The surface this antibody Fv covers is mostly helical, a greasy patch edged with charged side chains and short loops. It belongs to a bacterial plasmid maintenance system killer protein. All structures and binding outcomes here are model predictions, and experiments could show something different.

Target sequence: MIKNIVGKITKDIAGKGTSKKFPKKLNDRAIFILMALSDVNDFKDLKKICEPPSLKIHKLKGSMKDYWSITIQKPWCIIFKYHRGDFIDVEIGDYHD

Starting Fv: VH: QVQLVQSGAEVKKPGSSVKVSCKASGGDFDGYSFSWVRQAPGQGLEWMGWIRLGYGKTNYAQKFQGRVIITADESSNTAYMELNSLKSEDTAVYYCAKLTFFINFDGKVRYTMILDIWGQGTMVTVSS VL: DIVLTQTPLSLPVSLGDQASISCRSSQSLVDSNGNTFLHWYLQKPGQSPKLLIYKASNRASGVPDRFSGSGSGTDFTLKISRVEAEDLGVYFCSQSYQNGTVTFGAGTKLELK

Predicted structure:
Amino acid sequence: MIKNIVGKITKDIAGKGTSKKFPKKLNDRAIFILMALSDVNDFKDLKKICEPPSLKIHKLKGSMKDYWSITIQKPWCIIFKYHRGDFIDVEIGDYHD
Amino acid sequence: QVQLVQSGAEVKKPGSSVKVSCKASGGDFDGYSFSWVRQAPGQGLEWMGWIRLGYGKTNYAQKFQGRVIITADESSNTAYMELNSLKSEDTAVYYCAKLTFFINFDGKVRYTMILDIWGQGTMVTVSS
Amino acid sequence: DIVLTQTPLSLPVSLGDQASISCRSSQSLVDSNGNTFLHWYLQKPGQSPKLLIYKASNRASGVPDRFSGSGSGTDFTLKISRVEAEDLGVYFCSQSYQNGTVTFGAGTKLELK
């Protein structure tokens, strides 16, 4: 279950379906991933959904080591923390910088 | 700009099946979801079902449950609608449409959808 | 199941008239944040339907400002301030609230007197 969402891009996509700081061509893919996070009951179901190479899921390193990332389309991804079926601090972001 | 192009008109006998295709092309848009809607001659719009790509989740209108099968080929951006056990009442124009979702977070995820890009329609005639 | 009831089913007009079309839902289409999940489509003669208004009051791209949508809860209205010939056709309201199912109203045919 998604516990909360973070950041203006994420809130705009969730509320308005679009954001000025996010490519419109990626809106549907971002929404698809957010809906997948809300639909799954555990993390292994999410990994099955992310088996296509275009939706790669991996754990982040360094200062972000508590976060996971799902690629929308480089450099754009959705990051989150995971705890016992819950997705926390879910955010659309640009990671290459 | 995304365009949806459907397969050609079909004439079918009662008791047979029909499979209509809908190919998304043009632009750089990746359509993840399709809906099918039909319209009998002189009648209104009747929703049949939708499919979400990625994990193939479908939802069918109760009227068509057990007779309709909606599938998709993600590699070709093509959706399919198969309607079985055809009757004369199934004579209609069959439309595919691209779904756009609006989601809201209010303690849980809620969503609604619009059909924002429509195919040209496929006439299916069921007659003896 | 959510039922959408459109009135009138036929609306004869002269060009330049105001037109008003109603859609009533059997259940509220508004969430706890005030978001509305009622949409309008126009099907011109011989054409596929096209999105006209989404989420009760938002005009789709390319839709003239003479079209306006309003309403909340169960009662929704589409208004055309000055009808033009290109506005003739059948107007459908639609919803997809909560269950992921889509329903359409029966349609309102806007036609010349």

Numbering runs sequentially along each chain. Binder residues are labelled heavy or light, and unlabelled residues are the target's. Each variant is built on and compared with the incumbent, the best design so far.

At the start, heavy CDR-H3 lies across Met35 and reaches Ile2 and Ile5. Heavy Asp30, Arg52 and Lys98 form salt bridges with Arg29, Asp39 and Asp28, respectively.

## Heavy Y55R

Heavy Tyr55, in CDR-H2, hydrogen-bonds to Asp39 and rests against Ile49. Up, down or flat: where does predicted binding go after Y55R?

Down. The model cannot place this variant reliably, so its contacts offer no explanation. Arginine might seem a natural partner for Asp39, but heavy Arg52 already fills that role.

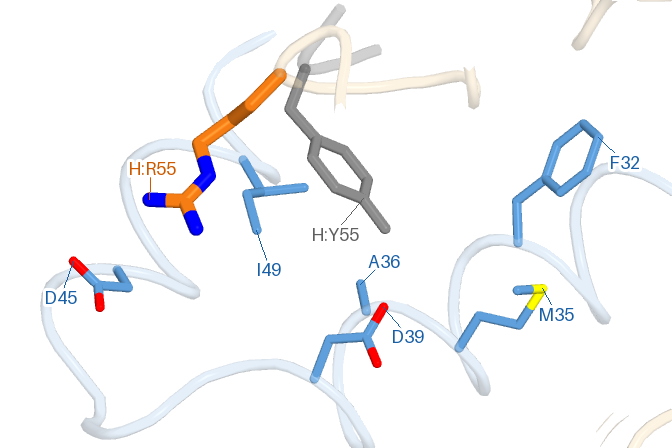
Heavy Y55R near Asp39 and Ile49, with the old side chain gray, the new one orange and target residues blue. Dashes in these pictures mark polar contacts in a single prediction; a bond that most other predictions lack is treated as absent in the text.

## Heavy D30K+K57G+F102S+Y111D

Heavy Asp30 pairs with Arg29 and heavy Tyr111 leans on Met35, while heavy Lys57 grazes Asp39 and heavy Phe102 brushes Lys16 and Gly17. Are these four substitutions predicted to strengthen or weaken the complex?

They weaken it, and the pose is again uncertain. Reversing a paired charge and removing two aromatic rings could each be costly, but their effects cannot be separated.

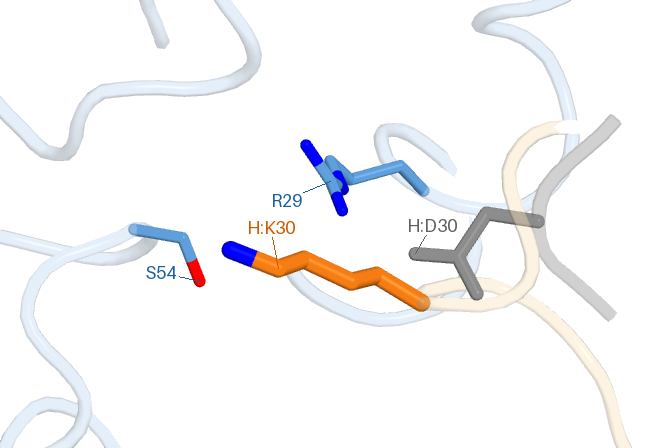
Heavy D30K near Arg29 and Ser54, with the variant laid onto the earlier design's pose.

## Heavy Y32E

Heavy Tyr32, in CDR-H1, just reaches Asp28. What consequence does Y32E have for modelled binding?

It becomes weaker. No dependable pose emerges, though a glutamate could be repelled by the similarly charged Asp28.

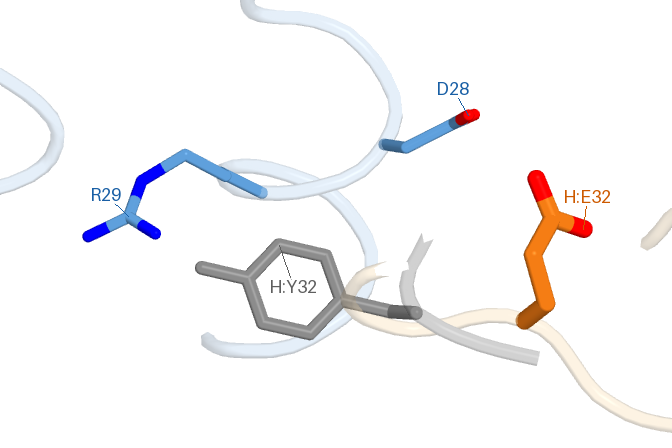
Heavy Y32E beside Asp28 and Arg29.

## Heavy L53A

Heavy Leu53, in CDR-H2, makes only glancing contact with Phe32. For predicted binding, is L53A an upgrade or a downgrade?

An upgrade, and the new incumbent. The alanine has no lasting target contact, but heavy Tyr55 and Lys57 now press against Asp39, and heavy Tyr111 replaces heavy Val109 against Ser38. The smaller side chain may let the loops settle differently.

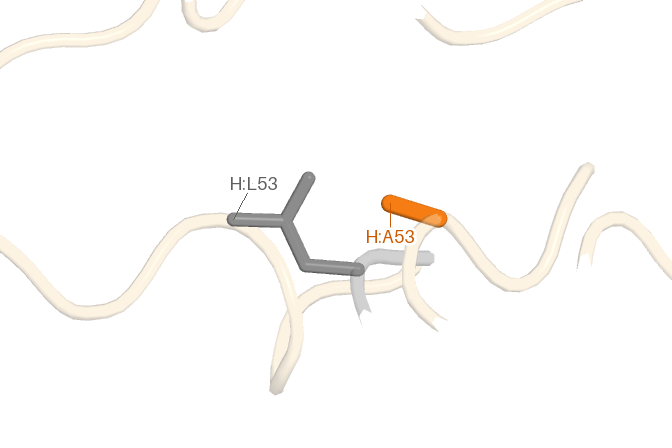
Heavy L53A, with no target residue close enough to draw.

## Heavy G31F

Heavy Gly31, in CDR-H1, skims Asp28 and Phe32. Does G31F send predicted binding up or down, or leave it flat?

Far up, making this the incumbent. The new ring lies against Arg29 and Phe32, although heavy Arg52 loses its contact with Met35. Phenylalanine probably covers surface that glycine leaves bare, and it suits both an aromatic neighbour and arginine's long, flat-ended side chain.

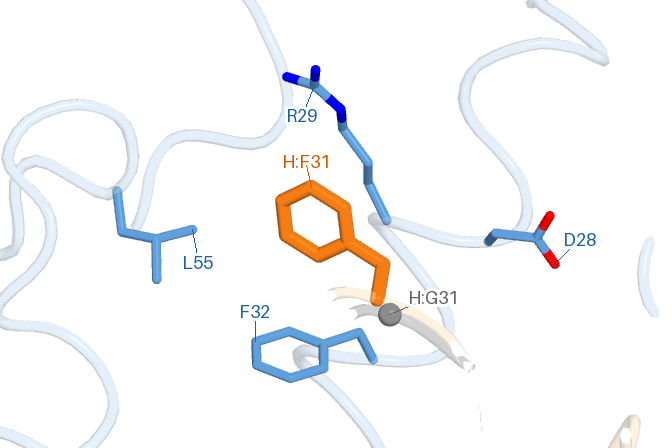
Heavy G31F among Asp28, Arg29, Phe32 and Leu55.

## Heavy F101S

Heavy Phe101, in CDR-H3, sits on Ile31 and Met35. In the model, does F101S strengthen or weaken the complex?

It weakens it. Serine still meets Met35 but misses Ile31. A small polar group is probably poor cover for this greasy stretch of helix.

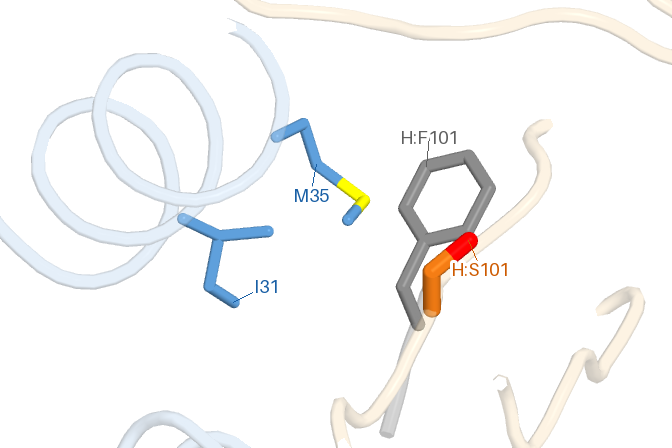
Heavy F101S beside Ile31 and Met35.

## Heavy D30L

In the incumbent, heavy Asp30 no longer pairs with Arg29 and only brushes Phe32. What does D30L do to predicted binding?

Very little, so the incumbent stays. Leucine grazes Phe32 and Pro52, contacts that are apparently too light to matter.

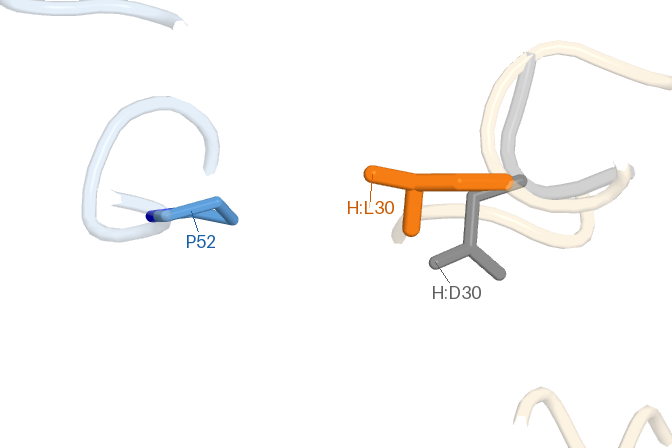
Heavy D30L near Pro52.

## Heavy T100I

Heavy Thr100, in CDR-H3, is at the edge of contact with Ile31. Is T100I a predicted upgrade or downgrade?

Neither; it is a sideways move and is not kept. Isoleucine finds no consistent partner on the target, so its extra hydrophobic bulk seems to go unused.

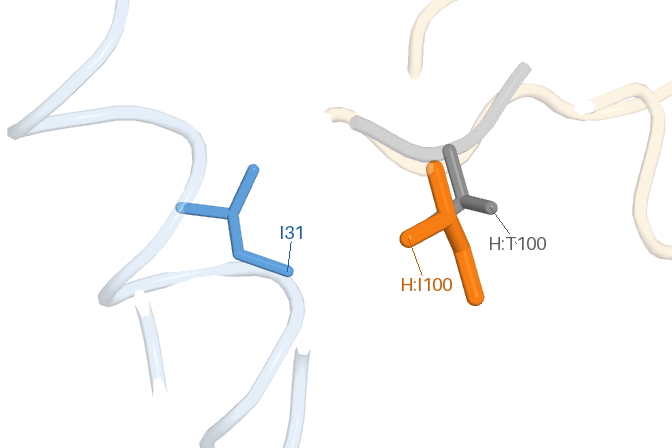
Heavy T100I near Ile31.

## Heavy Y32E in a new setting

Heavy Tyr32 now rests against Asp28. Up, down or flat: how does modelled binding respond to Y32E here?

Down. Glutamate leaves Asp28 and merely brushes Phe32. Heavy Phe101 and Phe102 also shed contacts, while heavy Phe31 and Arg52 gain some. Both results for Y32E fit the idea that an acid is a poor replacement for a ring beside Asp28.

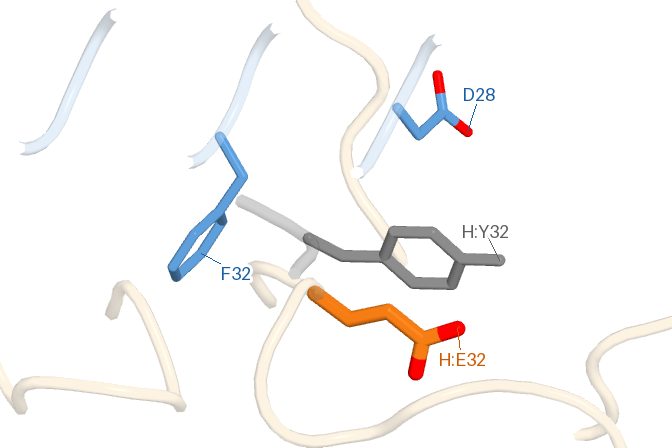
Heavy Y32E with Asp28 and Phe32.

## Heavy Y55R+F101S+F105S+Y111E

Heavy Tyr55 touches Phe32, Ala36 and Ile49 and hydrogen-bonds to Asp39. Heavy Phe101 covers Ile31 and Met35, heavy Phe105 covers Ile2 and Ile5, and heavy Tyr111 meets Met35. Is replacing all four expected to strengthen or weaken the complex?

It weakens it greatly. Heavy Arg55 gains a salt bridge with Asp39, but the substituted positions lose Ala36, Ile31 and Ile2. Stripping so much aromatic surface probably outweighs one charge pair, though each substitution's share is unknown.

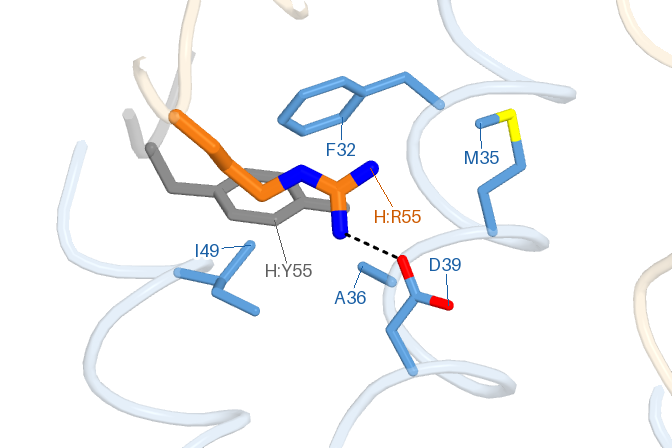
Heavy Y55R among Phe32, Met35, Ala36, Asp39 and Ile49.

## Heavy D30L+F102I+V109T+D116E

Heavy Asp30 brushes Phe32. In CDR-H3, heavy Phe102 lies along Gly15, Lys16 and Gly17, heavy Val109 touches Ile2, and heavy Asp116 has no regular target contact. What consequence does this combination have for predicted binding?

It becomes stronger, and all four substitutions enter the incumbent. Heavy Leu30 settles on Pro52, heavy Ile102 keeps Gly15 and Lys16, and heavy Phe31 adds Leu55. Heavy Thr109 only skims the target, and heavy Glu116 comes close to the like charge of Asp28.

Better packing around Pro52 and Leu55 may help. However, D30L alone was neutral, and no single substitution can take the credit.

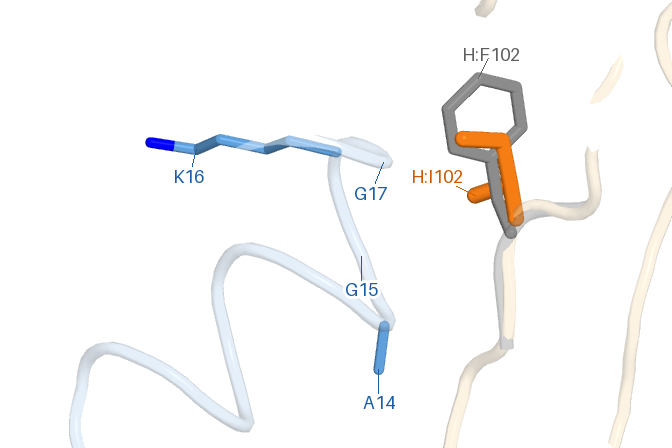
Heavy F102I beside Ala14, Gly15, Lys16 and Gly17.

## Heavy Y55D

Heavy Tyr55 still spans Phe32, Ala36, Asp39 and Ile49. For modelled binding, is Y55D an upgrade or a downgrade?

Neither, and the incumbent stands. Aspartate keeps only Ile49, and heavy Lys57 and Phe101 lose contacts too. Meanwhile, heavy Leu30 and Phe31 reach Pro53, and heavy Glu116 is no longer near Asp28. These shifts may compensate, suggesting that the well-connected tyrosine is replaceable here.

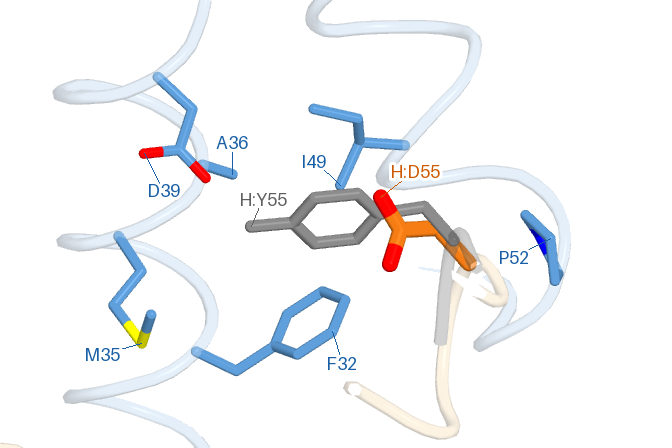
Heavy Y55D with Phe32, Met35, Ala36, Asp39, Ile49 and Pro52.

## Heavy M113P

Heavy Met113, in CDR-H3, has no persistent contact with the target. Is predicted binding up, down or flat after M113P?

Flat, so it is not adopted. Proline also stays off the target, while heavy Arg52 gains Met35 and heavy Phe101 loses Ile31. The loop seems to tolerate a more constrained backbone here.

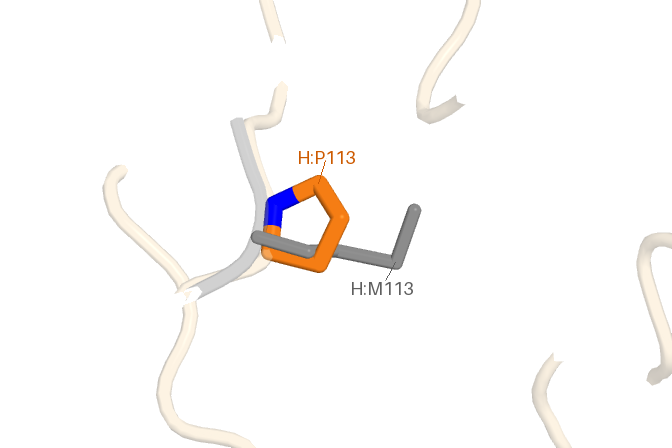
Heavy M113P, with no target residue near enough to show.

## Heavy T112R

Neighbouring heavy Thr112 also lacks a stable target contact. Does T112R strengthen or weaken the modelled complex?

It does neither, leaving the incumbent in place. Arginine finds no steady partner on the target. Heavy Tyr111 gains a hydrogen bond to Asp39 and heavy Phe101 loses Ile31, among shifts that bring no clear net benefit.

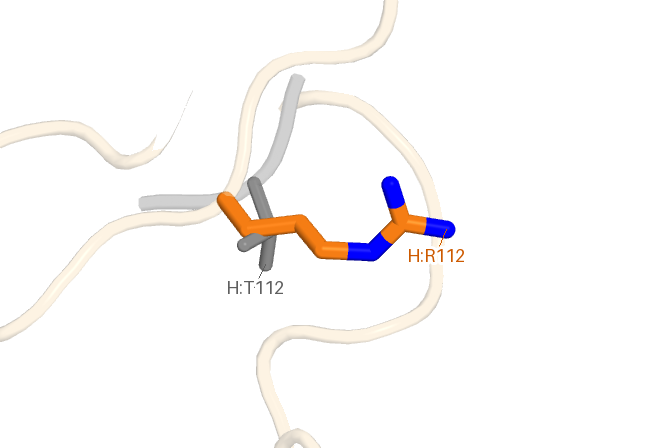
Heavy T112R, with no target residue within drawing range.

## Heavy F31V

Heavy Phe31 lies against Arg29, Phe32 and Leu55. What consequence does F31V have for predicted binding?

It becomes far weaker. Valine touches Asp28 and Phe32 but loses Arg29 and Leu55, and heavy Leu30 comes off Pro52. New contacts from heavy Ile103 and Phe105 do not make up for this. With glycine and valine both well behind phenylalanine, the site seems to need the reach of a large side chain.

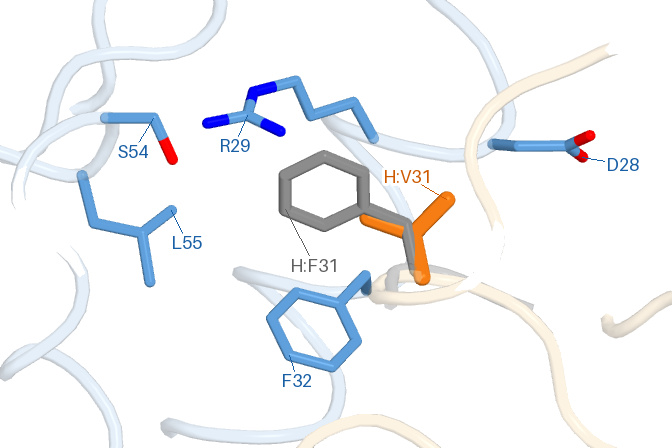
Heavy F31V among Asp28, Arg29, Phe32, Ser54 and Leu55.

## What this target wants

The best design carries heavy D30L+G31F+L53A+F102I+V109T+D116E. It has a confidently modelled interface and is predicted to bind far better than the starting Fv.

Its sequence: VH: QVQLVQSGAEVKKPGSSVKVSCKASGGDFLFYSFSWVRQAPGQGLEWMGWIRAGYGKTNYAQKFQGRVIITADESSNTAYMELNSLKSEDTAVYYCAKLTFIINFDGKTRYTMILEIWGQGTMVTVSS VL: DIVLTQTPLSLPVSLGDQASISCRSSQSLVDSNGNTFLHWYLQKPGQSPKLLIYKASNRASGVPDRFSGSGSGTDFTLKISRVEAEDLGVYFCSQSYQNGTVTFGAGTKLELK

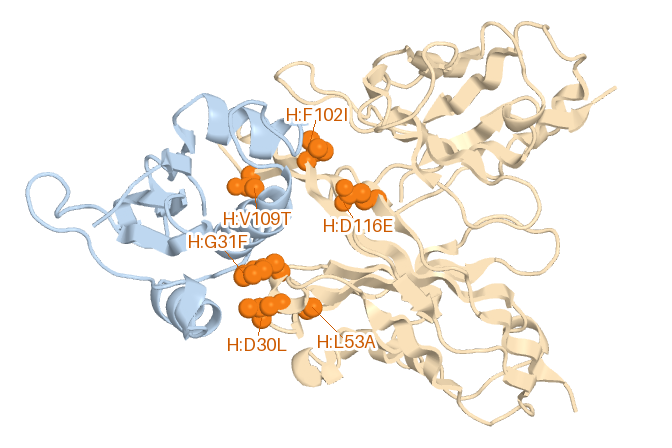
The whole final complex, with the target pale blue, the binder pale orange and side chains that differ from the start as orange spheres.

The predictions most clearly favor a large aromatic at heavy 31, against Arg29, Phe32 and Leu55. They also favor phenylalanine over serine at heavy 101, above Met35, tyrosine over glutamate at heavy 32, and alanine over leucine at heavy 53.

Heavy Ile103, Phe105 and Tyr111 extend the hydrophobic cover across Leu34, Met35, Ile2 and Ile5. Around it, heavy Arg52 and Lys57 pair with Asp39, heavy Lys98 with Asp28, and heavy Asp28 with Arg29, while light Lys55 hydrogen-bonds to the Gly15 backbone. These contacts are present in the model, but none is tested by a single substitution.

Heavy 100, 112 and 113 tolerate the changes tried, and heavy 55 accepts aspartate, though arginine there fares poorly in both variants that carry it. Overall, the predictions favor keeping the greasy helical face covered, and they argue against shrinking heavy 31, putting an acid at heavy 32, or trading several aromatic contacts for polar ones at once.